# Designing a nanobody against a bacterial plasmid stabilization protein

The site on this bacterial plasmid stabilization protein poses a problem of mixed chemistry. Hydrophobic side chains on its strands lie beside aromatic and acidic loops and a helix carrying both charges. A binder has to cover the nonpolar surface while accommodating charged groups that are costly to take out of water.

Target sequence: MTIFYEERFEFDISEVVEYISEDSRAKGKKFAREIRQAILKIPAFPYKHRQSIYFKDDTIRDLIYKGYVIAYMIDEESESITILGMIKYKEKW

Starting nanobody (VHH): QVQLVESGGGLVQVGGSLRLSCVVSGSDGSFIIIGWYRQAPGKRREMVADIMGPISASYAGSVKGRFTISRDNAKKTSYLQMNNVKPEDTGVYYCRLFQKKTYWGQGTQVTVSS

A model of the two together, with the target as the first chain:
């Protein structure tokens, strides 16, 4: 499966990394690397992560990492995964 | 065929307000991501605001606290409320929809004058 990154996701991760980097540039870079590594594991088991609580669509999943939600969409017809965005995890929306 | 039509652009004085609208036709699904980008002459297009899912809004730092994005699913419409506008807000504002693929509107000109 091919991974595509939405512009919203690229914006979100940049904002989070900048926030973390105000404390430590090294922690910001490590966080970005870890997020992208976690994303690269999605194609092996696309449905491993829970169905998204933000969308009423079984093909949209939530990957949770260190208090952030990364929403992604599975398109089986095109054999692709699109990384939609990243938001701070909240108990409710 | 999915189409996005922006409206509400025009001339606005510094410190004034303007409301942009984007009407989506031809789509039968809920918006996954709908938002606004802008491009000034000689500059690259930049994200202004968008909404992912029901209420996850995100804003460029330059517009936080001044602009508000909203959507009305029943009308298939996104709104950008621009308050306290500045000269640097001048540009062409584009509506963007992601629904399995990306769709763009034709753009609407916003010009901020003193």
């Amino acid at each position: 499966m091919t991974i595509f990154y939405e512009e919203r996701f690229e914006f979100d991760i940049s904002e989070v990394v900048e926030y973390i980097s105000e404390d430590s540039r090294a922690k910001g870079k490590k966080f970005a690397r870890e997020i992208r590594q976690a994303i690269l594991k999605i194609p092996a088991f696309p449905y491993k992560h829970r169905q998204s609580i933000y969308f009423k669509d079984d093909t949209i999943r939530d990957l949770i990492y260190k208090g952030y939600v990364i929403a992604y969409m599975i398109d089986e017809e095109s054999e692709s995964i699109t990384i939609l965005g990243m938001i701070k995890y909240k108990e409710k929306w | 065929q999915v189409q996005l039509v922006e409206s509400g652009g025009g001339l606005v004085q510094v410190g004034g307000s303007l409301r942009l609208s984007c009407v989506v036709s031809g789509s039968d699904g809920s918006f996954i991501i709908i938002g606004w980008y802008r491009q000034a002459p000689g500059k690259r297009r930049e994200m202004v605001a968008d909404i992912m899912g029901p209420i996850s809004a995100s804003y460029a730092g330059s517009v936080k606290g001044r602009f508000t994005i909203s959507r009305d699913n029943a009308k298939k419409t996104s709104y950008l409320q621009m308050n306290n506008v500045k000269p640097e807000d001048t540009g062409v504002y584009y509506c963007r929809l992601f629904q399995k693929k990306t769709y763009w509107g034709q753009g609407t000109q916003v010009t901020v004058s003193s």

All structures and effects on binding described here are computed, and none has been tested by experiment. Residues are numbered sequentially along each chain, not by an antibody scheme. Substitutions are always in the binder, and each design is compared with the template, the best design up to that point.

## 1. I32E/D50E/S58V

In CDR1, I32 rests against the target's F55, I60 and L84. In CDR2, D50 forms a salt bridge with target R8, which S58 also touches. With all three replaced, the modelled interaction gets weaker, and the starting design remains the template.

The pose shifts, and E32 has no lasting contact. E50 keeps the salt bridge and V58 meets target R8 and F11, but binder Y37 and S56 lose hydrogen bonds to target E7 and R8. Putting a charge against a hydrophobic patch is a plausible cause, though the substitutions cannot be separated here.

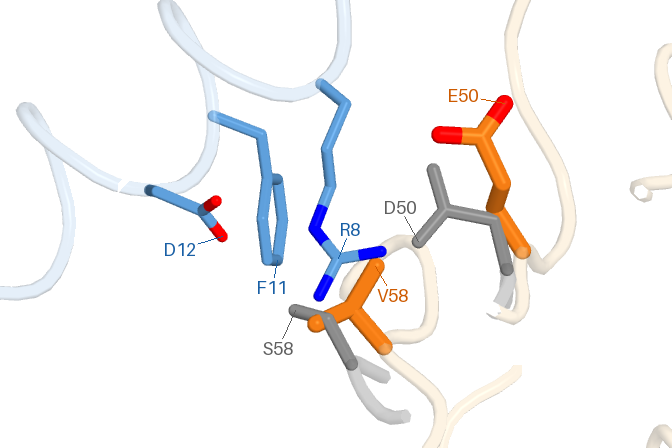
S58V and D50E near target R8, F11 and D12, with old side chains in gray, new ones in orange and target residues in blue. Only one of the repeated predictions is pictured each time, with dashes for its possible hydrogen bonds; the text counts only contacts that most of the models share.

## 2. F31I

F31, in CDR1, makes no consistent contact with the target. Isoleucine here leaves the modelled interaction about the same, and the template stays. I31 finds no partner either, which probably explains the indifference.

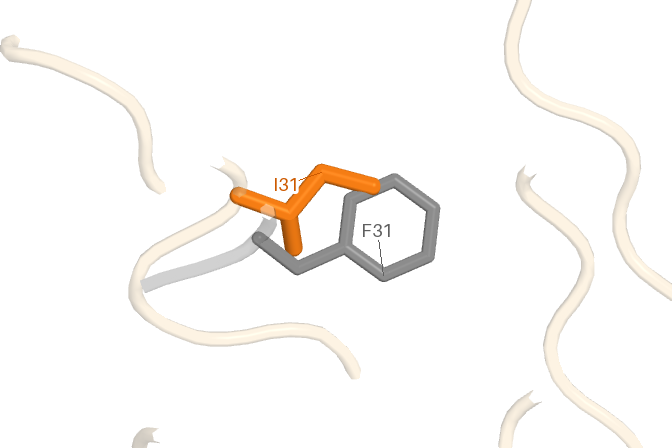
F31I, with no target residue near enough to draw.

## 3. K100R

K100, in CDR3, lies against target M73. Arginine is predicted to make little difference to the complex and is not adopted. R100 trades that contact for a salt bridge with target D75. An exposed ion pair competes with water, so the exchange may be roughly even.

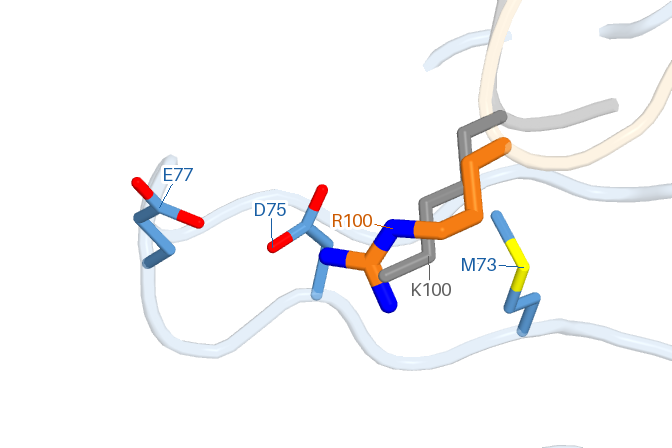
K100R beside target M73, D75 and E77.

## 4. F98P

The ring of F98 in CDR3 contacts target E6, M73, T82 and L84. Proline is predicted to destabilize the complex greatly and is discarded.

No reliable pose emerges, so new contacts cannot be described. Proline lacks the reach of phenylalanine and restricts the backbone, so it could both vacate the strand surface and distort the loop.

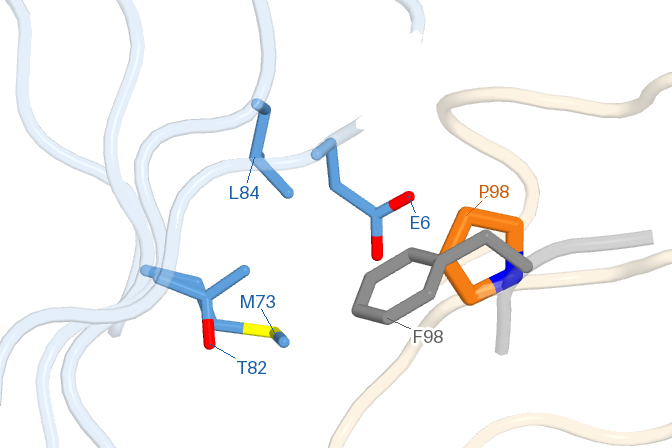
F98P with target E6, M73, T82 and L84.

## 5. P54D

P54 in CDR2 leans on the target's Y54. With aspartate, the modelled interaction is essentially unchanged, and proline stays.

D54 only grazes the tyrosine, while binder I55 picks up that contact and M52 reaches target F55. These neighbors may compensate for the lost proline.

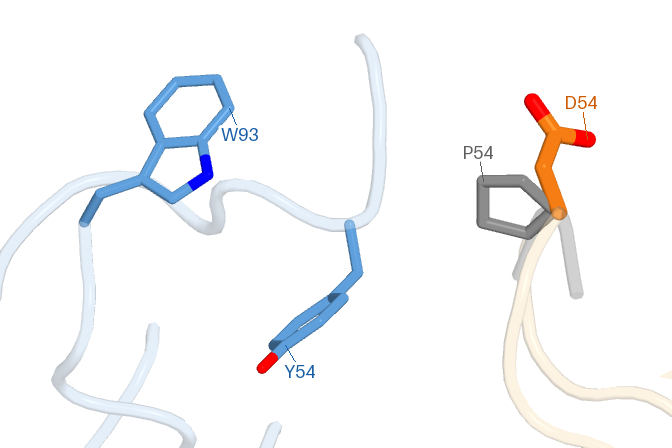
P54D near target Y54 and W93.

## 6. S56P/S58A/Q99I

In CDR2, S56 hydrogen-bonds to target R8, including through its backbone, and touches I87. S58 also contacts R8, while Q99 in CDR3 has no regular partner. The modelled interaction gets stronger, and this design becomes the template.

P56 now lies against target W93, A58 meets F11, and I99 brushes M73. Elsewhere, binder I55 gains target I87, R96 touches E7, and T102 hydrogen-bonds to E6. Nonpolar contact, perhaps with a stiffer CDR2, seems to outweigh the lost hydrogen bonds, but no single substitution can take the credit.

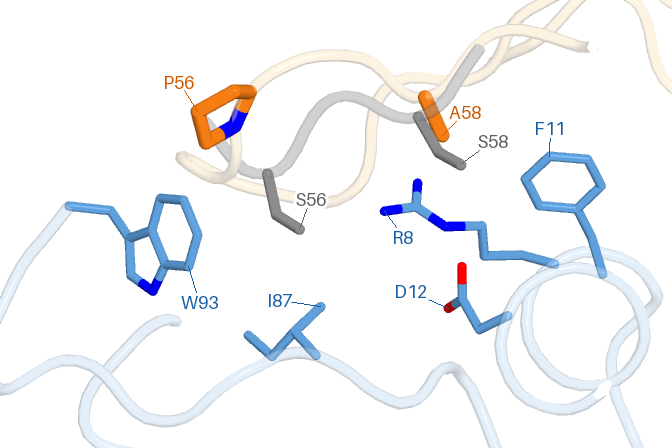
S56P and S58A among target R8, F11, D12, I87 and W93.

## 7. K100R

On this template, K100 only skims target M73. Arginine again has no clear effect on the modelled interaction, so lysine remains. R100 makes glancing contact with target M73 and D75 and forms no salt bridge, apparently too little to matter.

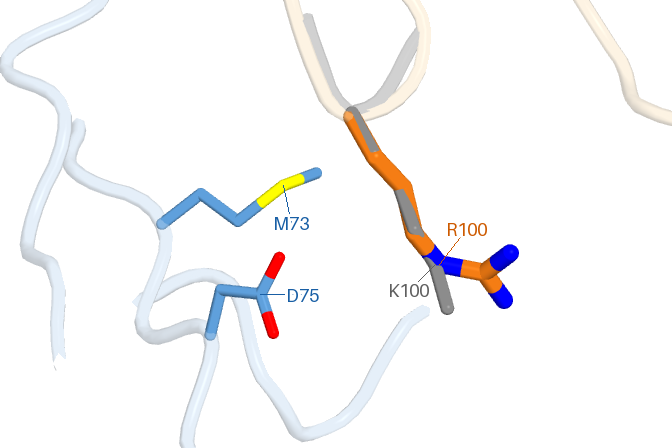
K100R near target M73 and D75.

## 8. D50E

D50 sits against target R8 and pairs with its charge. Lengthening it to glutamate is predicted to destabilize the complex, so aspartate is kept.

E50 still touches R8, but the salt bridge disappears, as do the contacts of binder I33 with target E6 and binder R96 with E7. Glutamate did form the bridge in design 1, so the pairing is possible. The longer side chain probably fits less well among its neighbors.

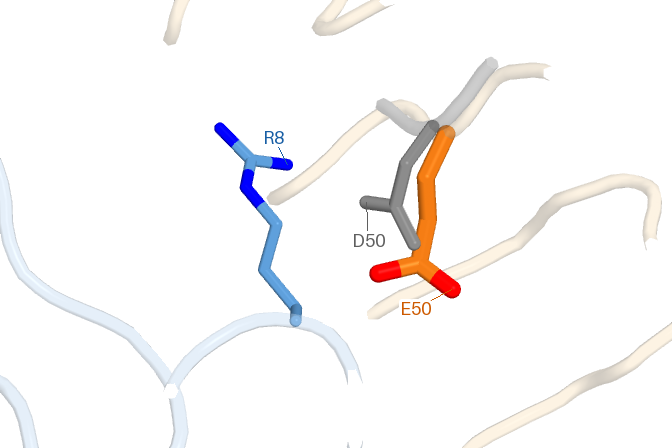
D50E opposite target R8.

## 9. M52D

M52 in CDR2 spans target R8, L84 and G85. With aspartate, the modelled interaction gets much weaker, and the template is retained.

The binder has no dependable pose. Although the nearby arginine might attract a carboxylate, aspartate would probably leave the strand uncovered and bury a charge beside leucine.

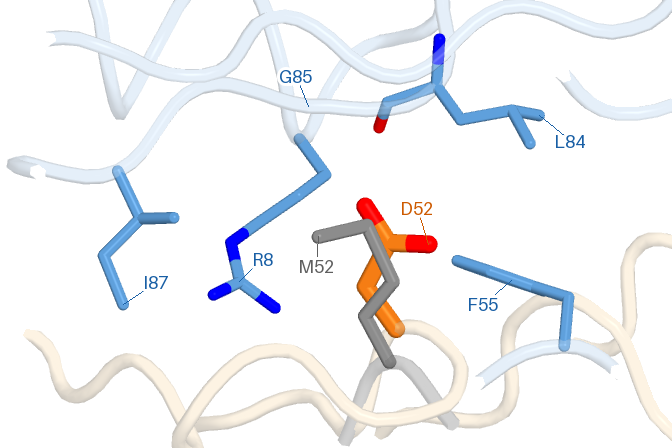
M52D with target R8, F55, L84, G85 and I87.

## 10. R96N

R96 in CDR3 forms a salt bridge with target E6 and contacts E7. Asparagine is predicted to stabilize the complex and is carried forward.

N96 makes only slight contact with E6, so its own contacts do not explain the gain. The bulky arginine may cost more in crowding or lost hydration than its salt bridge returns.

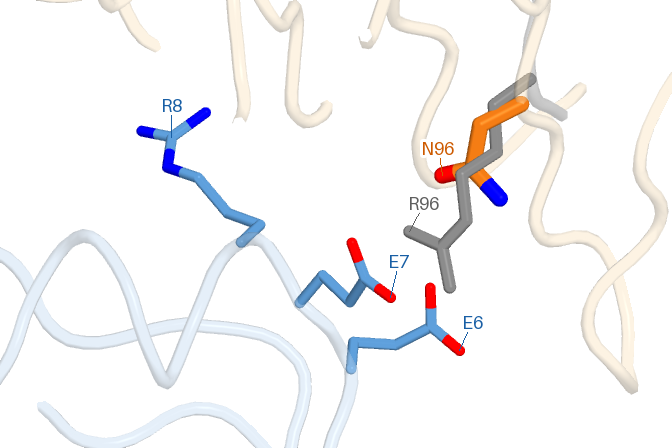
R96N near target E6, E7 and R8.

## 11. G29R/K100R

G29 in CDR1 has no persistent contact, and K100 lightly touches target M73 and D75. The two arginines together make the modelled interaction stronger, and both enter the template.

R29 just reaches target D57, while R100 forms salt bridges with D75 and E77. Positive charge plausibly suits these acidic edges. K100R alone was neutral on earlier templates, but neither substitution is tested alone on this one, so the gain belongs to the pair.

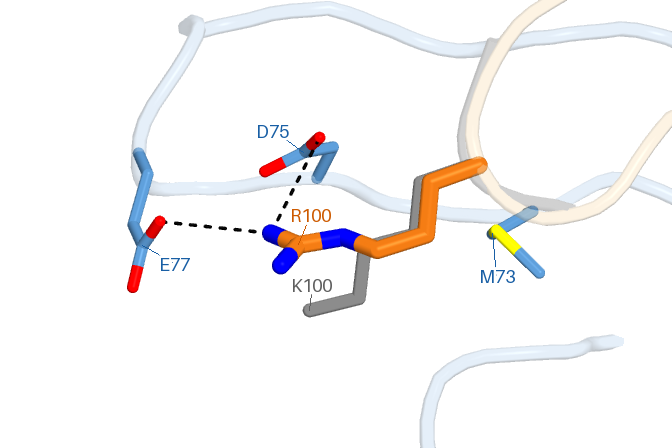
K100R with target M73, D75 and E77.

## 12. N96R

N96 now has no sustained contact with the target. Restoring arginine weakens the modelled interaction, and asparagine stays.

The salt bridge with target E6 returns and binder A58 touches F11, but framework W104 loses its contact with target E7. This agrees with design 10 and suggests that arginine interferes with the fit around E7.

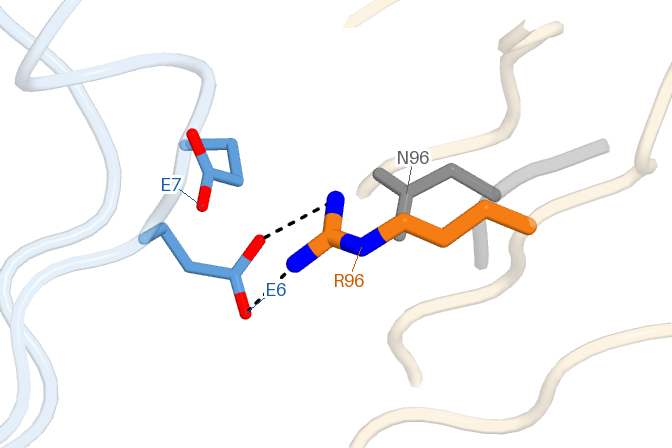
N96R beside target E6 and E7.

## 13. F31I/I55A/N96R

I55 in CDR2 nestles among target Y54, I87 and W93, whereas F31 and N96 have no stable partners. The combination is predicted to destabilize the complex severely and is dropped.

I31 remains out of contact, A55 only brushes target R8, I87 and W93, and R96 pairs with E6. Binder Y37 and P56 gain hydrogen bonds to target E7 and R8. However, binder I33 loses target L84, W104 loses E7, and the salt bridge from framework R45 to E7 breaks. A smaller residue at 55 may compound the cost of arginine at 96.

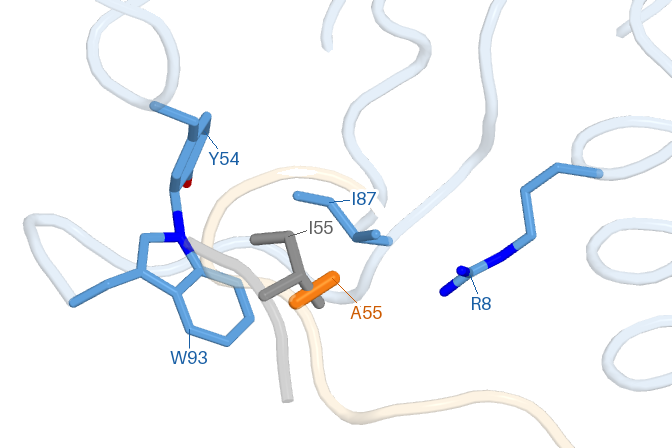
I55A near target R8, Y54, I87 and W93.

## 14. I55A

Here only I55 is replaced, the residue that contacts target Y54, I87 and W93. The modelled interaction gets weaker, so isoleucine is retained.

A55 still touches I87 and W93 but no longer reaches Y54. Binder M52 and P54 gain contacts with I87 and W93 respectively, yet seem unable to replace the larger side chain's hydrophobic surface.

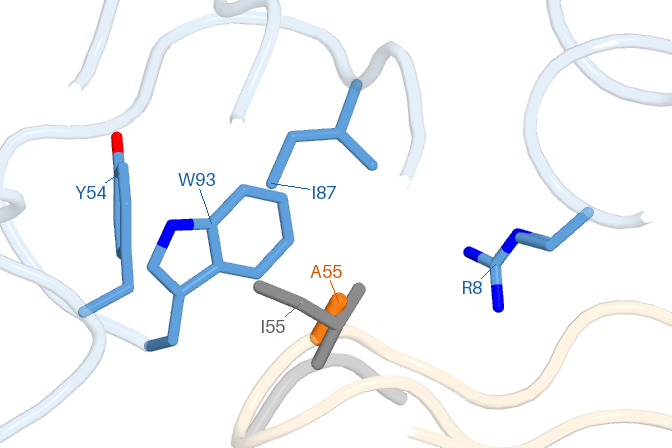
I55A with target R8, Y54, I87 and W93.

## 15. I33V

I33 in CDR1 contacts target E6 and L84. Valine, one carbon smaller, is predicted to destabilize the complex and is not kept.

V33 holds on to L84 but loses E6, and binder M52 loses target R8. The fit here is probably close enough that a small gap also unsettles a neighbor.

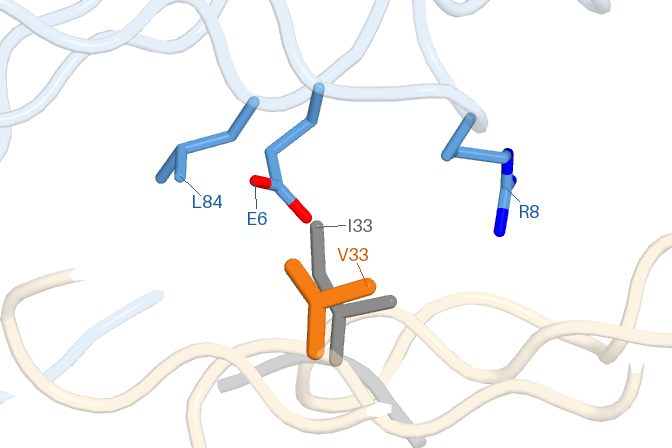
I33V among target E6, R8 and L84.

## 16. D28N/I55A/N96R

D28 in CDR1 and N96 make no lasting contacts, while I55 meets target Y54, I87 and W93. Replacing all three gives a weaker modelled interaction, and the template stands.

N28 has no partner, A55 keeps only I87, and R96 pairs with E6. The hydrogen bonds gained in design 13 reappear, but binder I33 loses target L84, R45 loses its bridge to E7, and T102 loses its hydrogen bond to E6. I55A and N96R are each unfavorable alone and likely account for the result. The contacts do not clearly explain why design 13 fares worse.

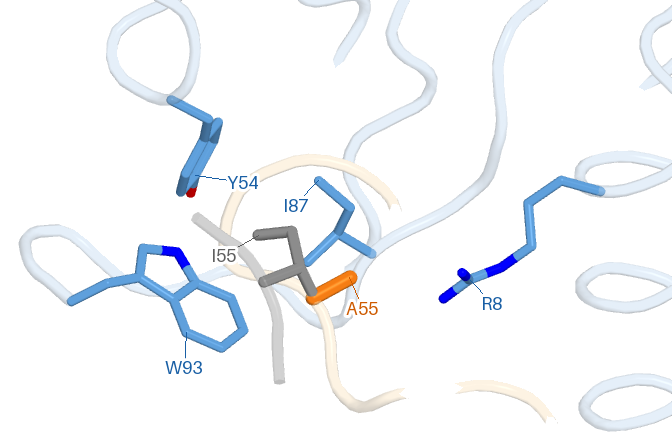
I55A beside target R8, Y54, I87 and W93.

## The resulting design and what the target wants

The best design overall is design 11, which carries G29R/S56P/S58A/R96N/Q99I/K100R. Its modelled interaction is much stronger than that of the starting nanobody, and its interface is predicted with confidence.

Final sequence: QVQLVESGGGLVQVGGSLRLSCVVSGSDRSFIIIGWYRQAPGKRREMVADIMGPIPAAYAGSVKGRFTISRDNAKKTSYLQMNNVKPEDTGVYYCNLFIRKTYWGQGTQVTVSS

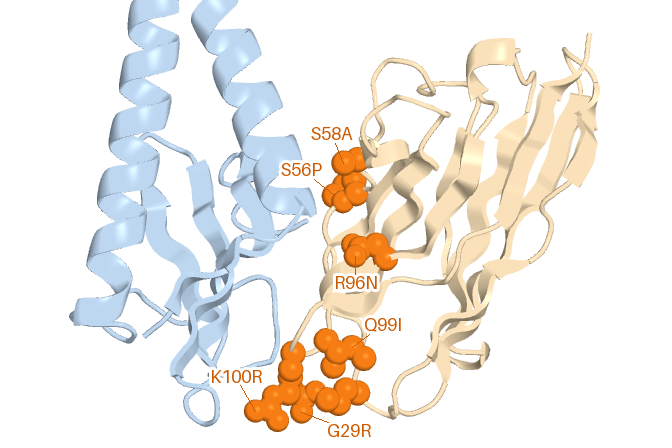
The final complex, with the target in pale blue, the binder in pale orange and the side chains that differ from the start as orange spheres.

The predictions favor a closely fitted hydrophobic center around target L84, covered by binder I32, I33, M52 and F98. The aromatic ring at 98 and the long nonpolar side chain at 52 appear most important, although each is tested against only one drastic replacement. Isoleucine is preferred to valine at 33 and to alanine at 55, where it joins P56 against the target's W93. Positions 31 and 54 tolerate the substitutions tried alone.

Around this center, the predictions favor selective use of charge. Target R8 suits a short aspartate at binder position 50, and arginines at 29 and 100 help as a pair near the acidic edges. By target E6 and E7, neutral asparagine at 96 is preferred, with binder R45, T102 and W104 supplying contacts. They argue against acidic residues in the hydrophobic center, trimming side chains that fill it, and arginine at 96 despite its salt bridge.